# Editing a minibinder against a plant ENTH/VHS family protein

The target is an ENTH/VHS family protein from lamiid plants, possibly a single domain of it.

Target sequence: MASINTNINSGGANIGFHELKKQASFFLKEKIKSARLALTDVTPAQLLAEEATNGDPGCPDARTLKMISKAAFEVDDYWRIVDILHRRLVRFEKMNWRPSYKALIVNRSSKREDNELLFNQ

Starting binder, 69 residues: PEFLVVDPDAIEEVIDAVEAGNEEEVYELLKKAVKELAGALERLLPPLAKGGSPAARRFLRWRFLRRPA

Here is the predicted structure of the unmutated complex.
Amino acid sequence: MASINTNINSGGANIGFHELKKQASFFLKEKIKSARLALTDVTPAQLLAEEATNGDPGCPDARTLKMISKAAFEVDDYWRIVDILHRRLVRFEKMNWRPSYKALIVNRSSKREDNELLFNQ
Amino acid sequence: PEFLVVDPDAIEEVIDAVEAGNEEEVYELLKKAVKELAGALERLLPPLAKGGSPAARRFLRWRFLRRPA
């Protein structure tokens, strides 16, 4: 059936242009991730590491850090994660420092957890 | 040996500076810590030292194919 909610703009007359841009940005990012998973050899662990070390405000939460640490038990994903962290570090920029900072956090979390053994197996 | 940052206190110092909002201190400490960790990871990744290169991806596949039975 066709779209039922024809009331998007009128019903959301106070939905600011900012909110519409945020919804479009999220949708586009999800489509890009799906395309990368389908069309390239990236893995979910690699995408997770990229998202955890992006330029957005905030830091990766504990759940995300734990998922990355668990993914690193698989040798292929371990190297993909290390490659992502390395790229974020070598591309350090004063005006875009957050990816590099988050890479430090992700790496510290893996070592510091008494699960330091996760990378040393 | 493991090639992670050798001085975990340096990482904690960066975190403290970020949380305090001391922007100049964040930059200086982060620049140092990032350089140290990048160097450590490069020693772990001889074929991947350039990060994200096509050669690095081929090396990952090559290593996967060479796994012991």

The site is mostly helical. The binder's first helix lies against target Trp97, Tyr101, Ile105 and Arg108, while its second covers a largely hydrophobic surface including Leu85, His86, Leu89 and Phe92. Every structure, gain, loss and tie here is computed rather than measured.

## 1. I11D+L45W+R63V

Introduced into the starting design, I11D+L45W+R63V produces a large loss in predicted binding. Binder Ile11 originally rests against target Arg108, and Leu45 against target Trp79 and Val82; Arg63 has no steady partner. Adding charge or bulk at those contacts may be disruptive, but the variant cannot be placed reliably, so the cause stays open.

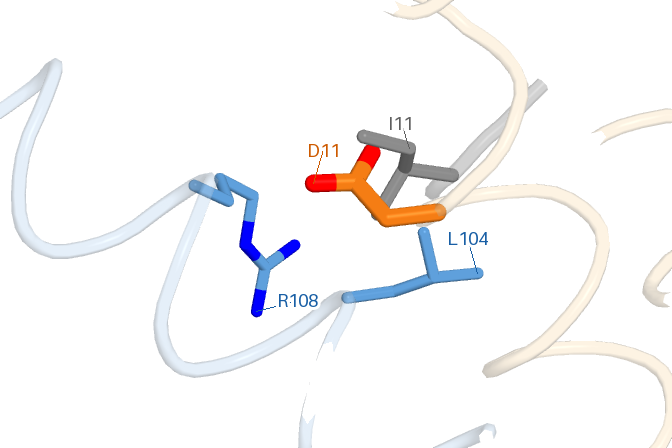
I11D near target Leu104 and Arg108, with the old side chain gray, the new one orange and target residues blue. These views use one predicted model apiece and draw its polar contacts as dashes; the text counts only contacts that most of the models share.

## 2. V14I+F59K

The predicted effect of V14I+F59K is much stronger binding. In the first helix, Ile14 keeps valine's contact with target Tyr101 and offers the ring an extra carbon. Position 59, in the third helix, has no steady target contact before or after. The binder shifts, bringing its Phe3 to target Ser110 and its Val26 to Trp97, and forming a salt bridge from its Glu24 to Lys94, though some packing on target Leu104 and Arg108 goes. Either edit could be responsible, and both enter the running best.

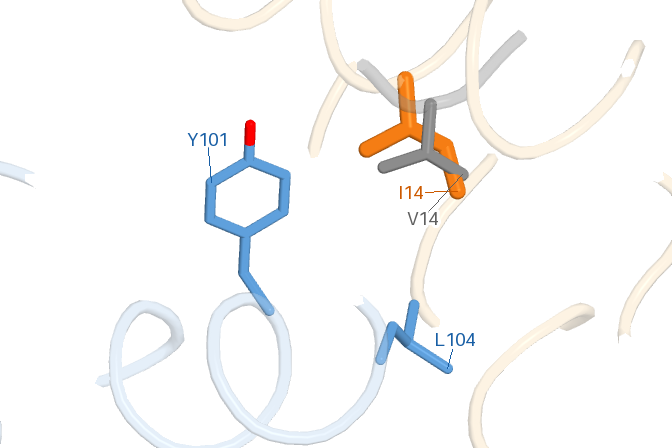
V14I with target Tyr101 and Leu104.

## 3. E2P+V34I

Evaluated for its effect on binding, E2P+V34I gets an unfavorable prediction. In the second helix, Ile34 touches target Leu89 and Phe92 just as valine does. In the N-terminal loop, Pro2 loses Glu2's backbone hydrogen bond to target Tyr78, perhaps because proline lacks an amide hydrogen and constrains the chain. Binder Leu37 and Leu41 also lose packing, and the pair is dropped.

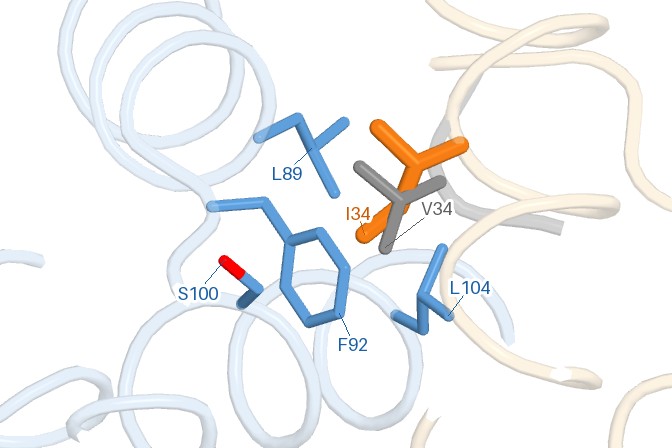
V34I with target Leu89, Phe92, Ser100 and Leu104.

## 4. R58W+R61I

With R58W+R61I, the binder is expected to grip the target less well. In the third helix, Trp58 trades a salt bridge with target Asp41 for packing on Val75, Asp76 and Trp79. Binder Ile61 removes a positive charge near target Arg80 and also reaches Trp79. The added packing may not repay the lost salt bridge; the running best stands.

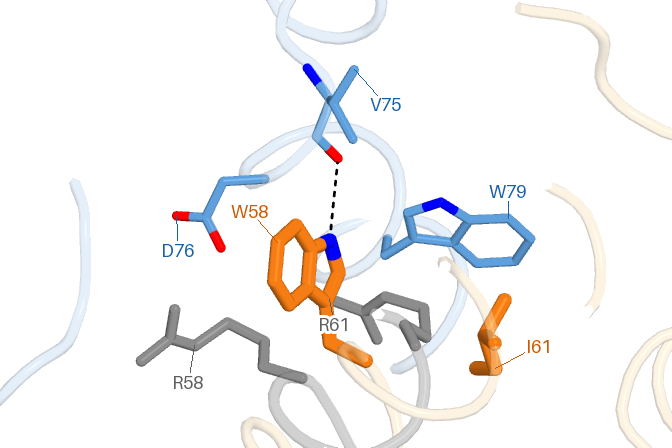
R58W+R61I with target Val75, Asp76 and Trp79, the old binder overlaid on the new pose.

## 5. Y27F+V34I

In a word, the prediction for Y27F+V34I is better. Both second-helix positions keep their target partners: Phe92 and Lys94 for Phe27, which sheds a hydroxyl, and Leu89 and Phe92 for Ile34. As the pose adjusts, binder Pro1 gains a backbone hydrogen bond to target Ser110 and Glu2 a salt bridge to target Lys111, while binder Lys31 and Leu37 lose packing. Both edits are carried forward. Since V34I is tolerated here, E2P looks the likelier cost in trial 3.

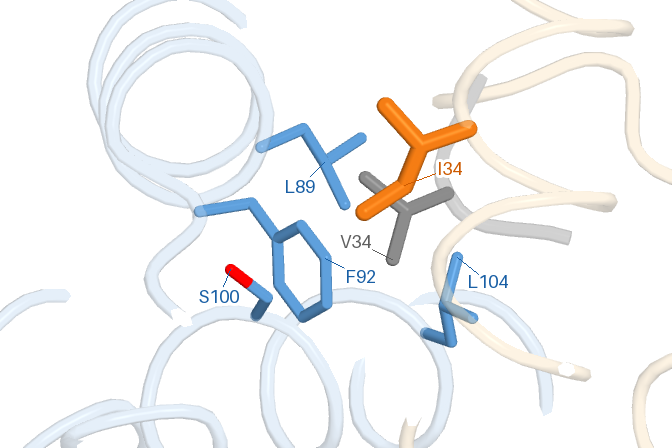
V34I beside target Leu89, Phe92, Ser100 and Leu104.

## 6. E2N+F3Y+L65V

E2N+F3Y+L65V is flagged as much looser than the running best in the prediction. Binder Phe3 starts in a pocket lined by target Ile68, Ala72, Tyr78, Ile81, Val82, Leu85 and Val106. Tyr3 ends up outside it, against target Asn120, and Asn2 loses the links to target Tyr78 and Lys111. Binder position 65 stays off the interface. A hydroxyl may be costly to bury in so greasy a pocket, although F3Y is not tested alone.

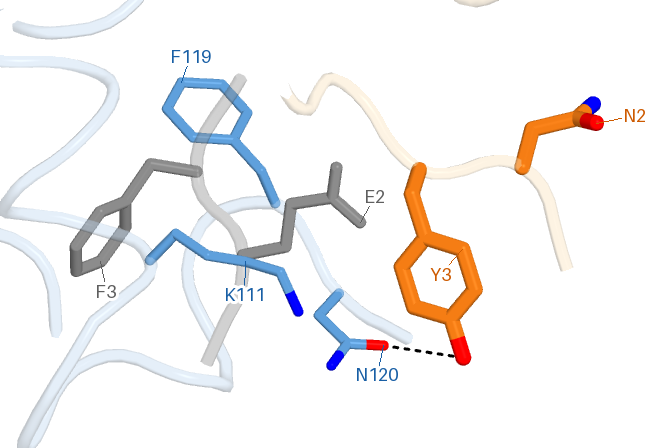
F3Y+E2N with target Lys111, Phe119 and Asn120, the old binder overlaid on the new pose.

## 7. V5E+L37Y

Introduced into the running best, V5E+L37Y produces essentially no change in predicted binding. Binder loop position 5 has no steady partner either way. In the second helix, Leu37 only grazes target Leu89, whereas Tyr37 packs against Leu89 and His86 and hydrogen-bonds to the histidine. Losses elsewhere, including binder Glu23's contact with target Trp97, may offset this. The pair is not adopted.

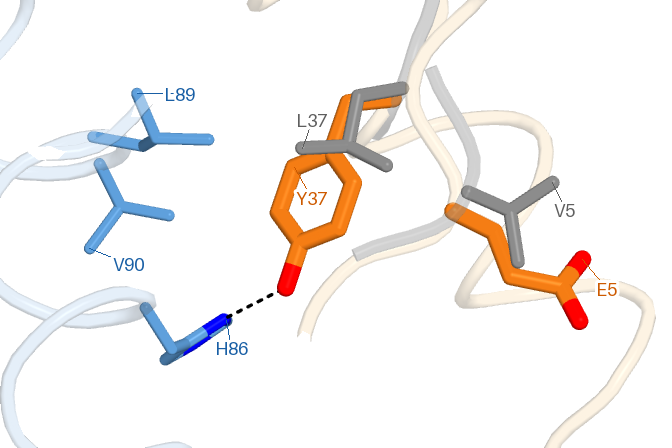
L37Y+V5E with target His86, Leu89 and Val90.

## 8. F3T+L4D+V6Y

The expected effect of F3T+L4D+V6Y is much weaker binding. In the binder's loop, Thr3 gives up the pocket, and Asp4 loses leucine's packing on target Leu85, Leu89 and Asn107. Their backbone hydrogen bonds to Asn107 disappear too. Binder Tyr6 settles against target Leu104, apparently too little to compensate for putting small polar or charged groups on a hydrophobic surface.

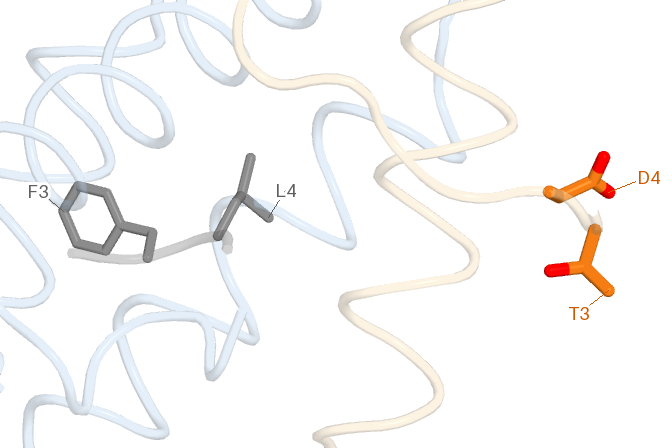
F3T+L4D, the old binder overlaid on the new pose, with no target residue near enough to draw.

## 9. P1K+E2N

For P1K+E2N, the computed call on binding is strongly unfavorable. Binder Pro1 normally lies against target Ala72, Phe73 and Tyr78, with Glu2 holding Tyr78 and Lys111. Their replacements move to the target's C-terminal end, and the unedited binder Phe3 loses pocket contacts. This suggests that the first residues help seat the phenylalanine.

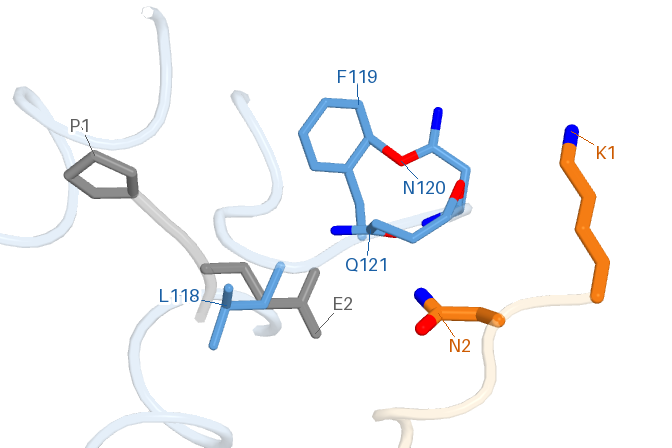
P1K+E2N with target Phe119, Asn120 and Gln121, the old binder overlaid on the new pose.

## 10. I34P+W62R+R67I

With I34P+W62R+R67I, the predicted grip is far worse. Binder Trp62 has no steady target contact and Arg67 merely brushes target Val75, but Ile34 sits on target Leu89 and Phe92. Proline there could break the second helix, though no trustworthy pose emerges to check that idea.

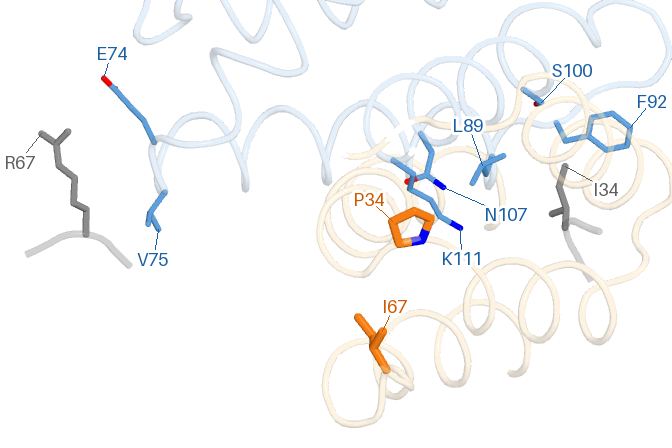
R67I+I34P overlaid on the earlier design's pose, with target residues including Val75, Leu89 and Phe92.

## 11. E23L+L37Y+R67Y

Summed up in a word, E23L+L37Y+R67Y is predicted to be better. In the second helix, Leu23 keeps the contact with target Trp97 but offers a nonpolar side chain in place of a charged one. Binder Tyr37 hydrogen-bonds to target His86 and lies against His86, Leu89 and Val90, while Tyr67 in the binder's tail finds no steady partner. The pose shifts, and binder Phe27 also reaches Trp97. Given the tie in trial 7, a better match to Trp97 may contribute, but no edit is isolated. All three join the running best.

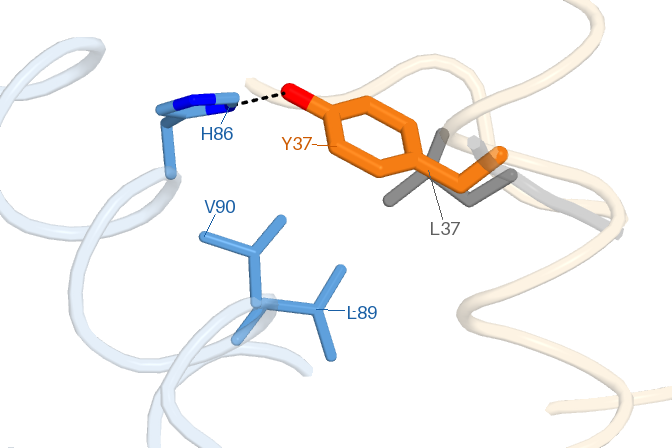
L37Y with target His86, Leu89 and Val90.

## 12. L4V+V26T+L65F

L4V+V26T+L65F is modelled as much looser than the running best. Binder Leu4 spans target Leu85, His86, Leu89 and Asn107; the shorter Val4 touches only Asn107, and the loop's backbone hydrogen bonds to Asn107 and Ser110 are lost. Binder Thr26 still meets target Trp97, and position 65 remains unengaged. The contacts point to leucine's reach and shape, beyond hydrophobicity alone.

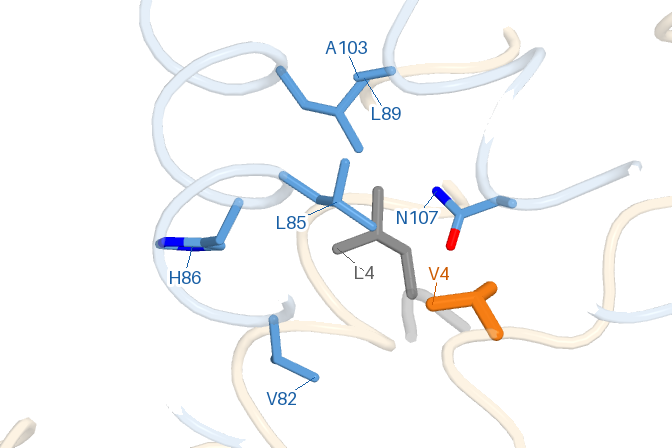
L4V with target residues including Leu85, His86, Leu89 and Asn107.

## 13. E12D+Y37M+Y67I

Introducing E12D+Y37M+Y67I produces a large loss in computed binding. In the first helix, the shorter Asp12 keeps the salt bridge to target Arg108 but no longer packs against it. Binder Met37 still touches target His86 and Leu89, without the hydrogen bond or the Val90 contact. Binder position 67 stays free. Side-chain reach may matter at both interface positions.

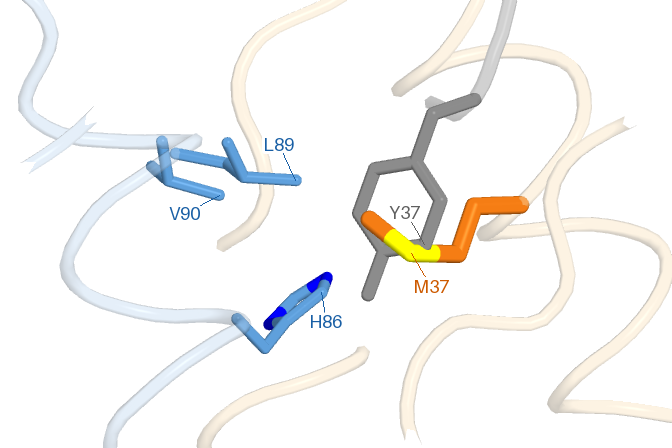
Y37M with target His86, Leu89 and Val90.

## 14. L4K+R66Y

The predicted effect of L4K+R66Y is much weaker binding. In the third helix, Tyr66 preserves arginine's contact with target Trp79. Binder Lys4, however, loses all of leucine's contacts, and Pro1 leaves target Ala72, Tyr78 and Ser110. A charge facing the target's leucines plausibly dislodges the loop.

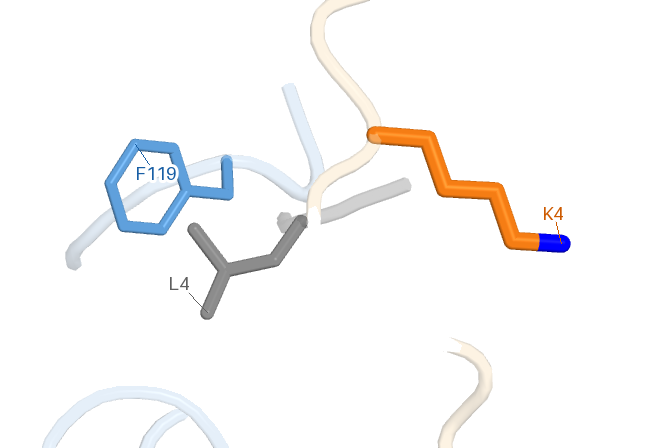
L4K with target Phe119, the old binder overlaid on the new pose.

## 15. P1N+L4T+R66I

On evaluation, P1N+L4T+R66I is predicted to be strongly unfavorable. None of the new residues holds a steady contact: Asn1 and Thr4 abandon the loop's site, and Ile66 loses target Trp79. Binder Phe3 also loses pocket contacts, again suggesting that the loop attaches as a unit and needs its nonpolar side chains.

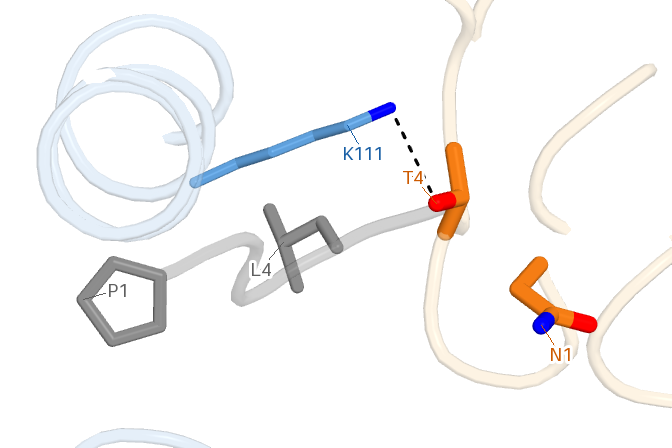
L4T+P1N with target Lys111, the old binder overlaid on the new pose.

## 16. E12Q+Y37H

With E12Q+Y37H, the binder is expected to hold the target far less well. Neutral Gln12 loses the salt bridge to target Arg108 and hardly meets it, while the smaller His37 keeps none of tyrosine's contacts. The pose shifts and binder Phe3 loses some packing. Either edit could account for the decline, and neither is kept.

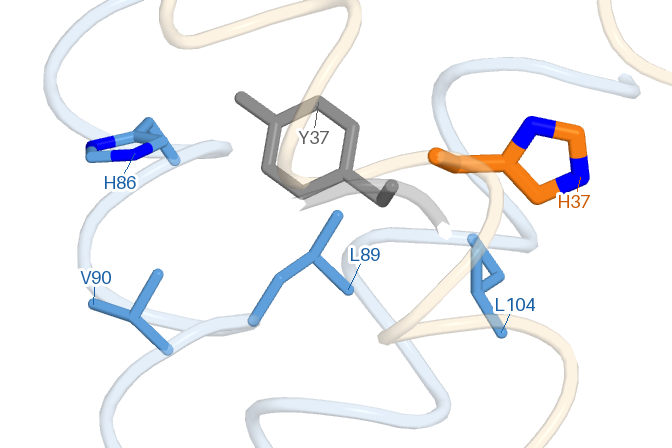
Y37H with target His86, Leu89, Val90 and Leu104.

## What the target wants

The overall best comes from trial 11. It carries V14I+E23L+Y27F+V34I+L37Y+F59K+R67Y, has a confidently modelled interface, and is predicted to bind far better than the start.

Final sequence: PEFLVVDPDAIEEIIDAVEAGNLEEVFELLKKAIKEYAGALERLLPPLAKGGSPAARRKLRWRFLRYPA

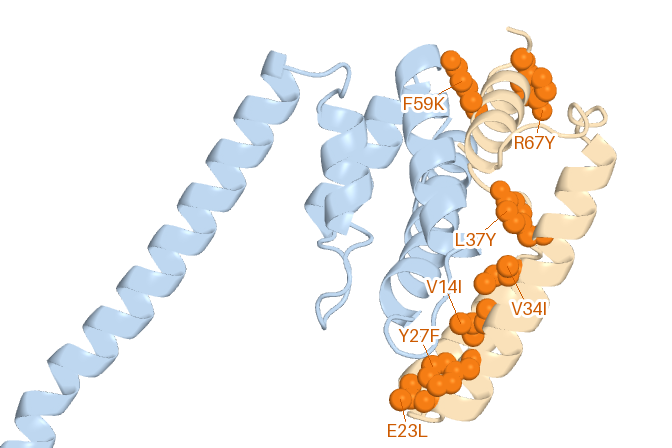
The final complex, with the target pale blue, the binder pale orange and side chains that differ from the start as orange spheres.

Because edits come in groups, preferences at single positions are inferences. The predictions favor an intact N-terminal loop on the binder: Pro1 and Glu2 against target Tyr78, Phe3 in the hydrophobic pocket, and Leu4 across target Leu85 and Leu89, with backbone hydrogen bonds to Tyr78, Asn107 and Ser110.

Along the helices, they favor nonpolar side chains at binder positions 14, 23, 27 and 34, facing target Tyr101, Trp97, Phe92 and Leu89. They also favor glutamate at position 12, with the charge and length to engage target Arg108, and tyrosine at 37, which both packs against and hydrogen-bonds to target His86.

They disfavor polar or smaller replacements for binder Pro1, Phe3 and Leu4, proline at positions 2 or 34, and exchanging Arg58 and Arg61 for hydrophobic residues, even though that exchange adds packing.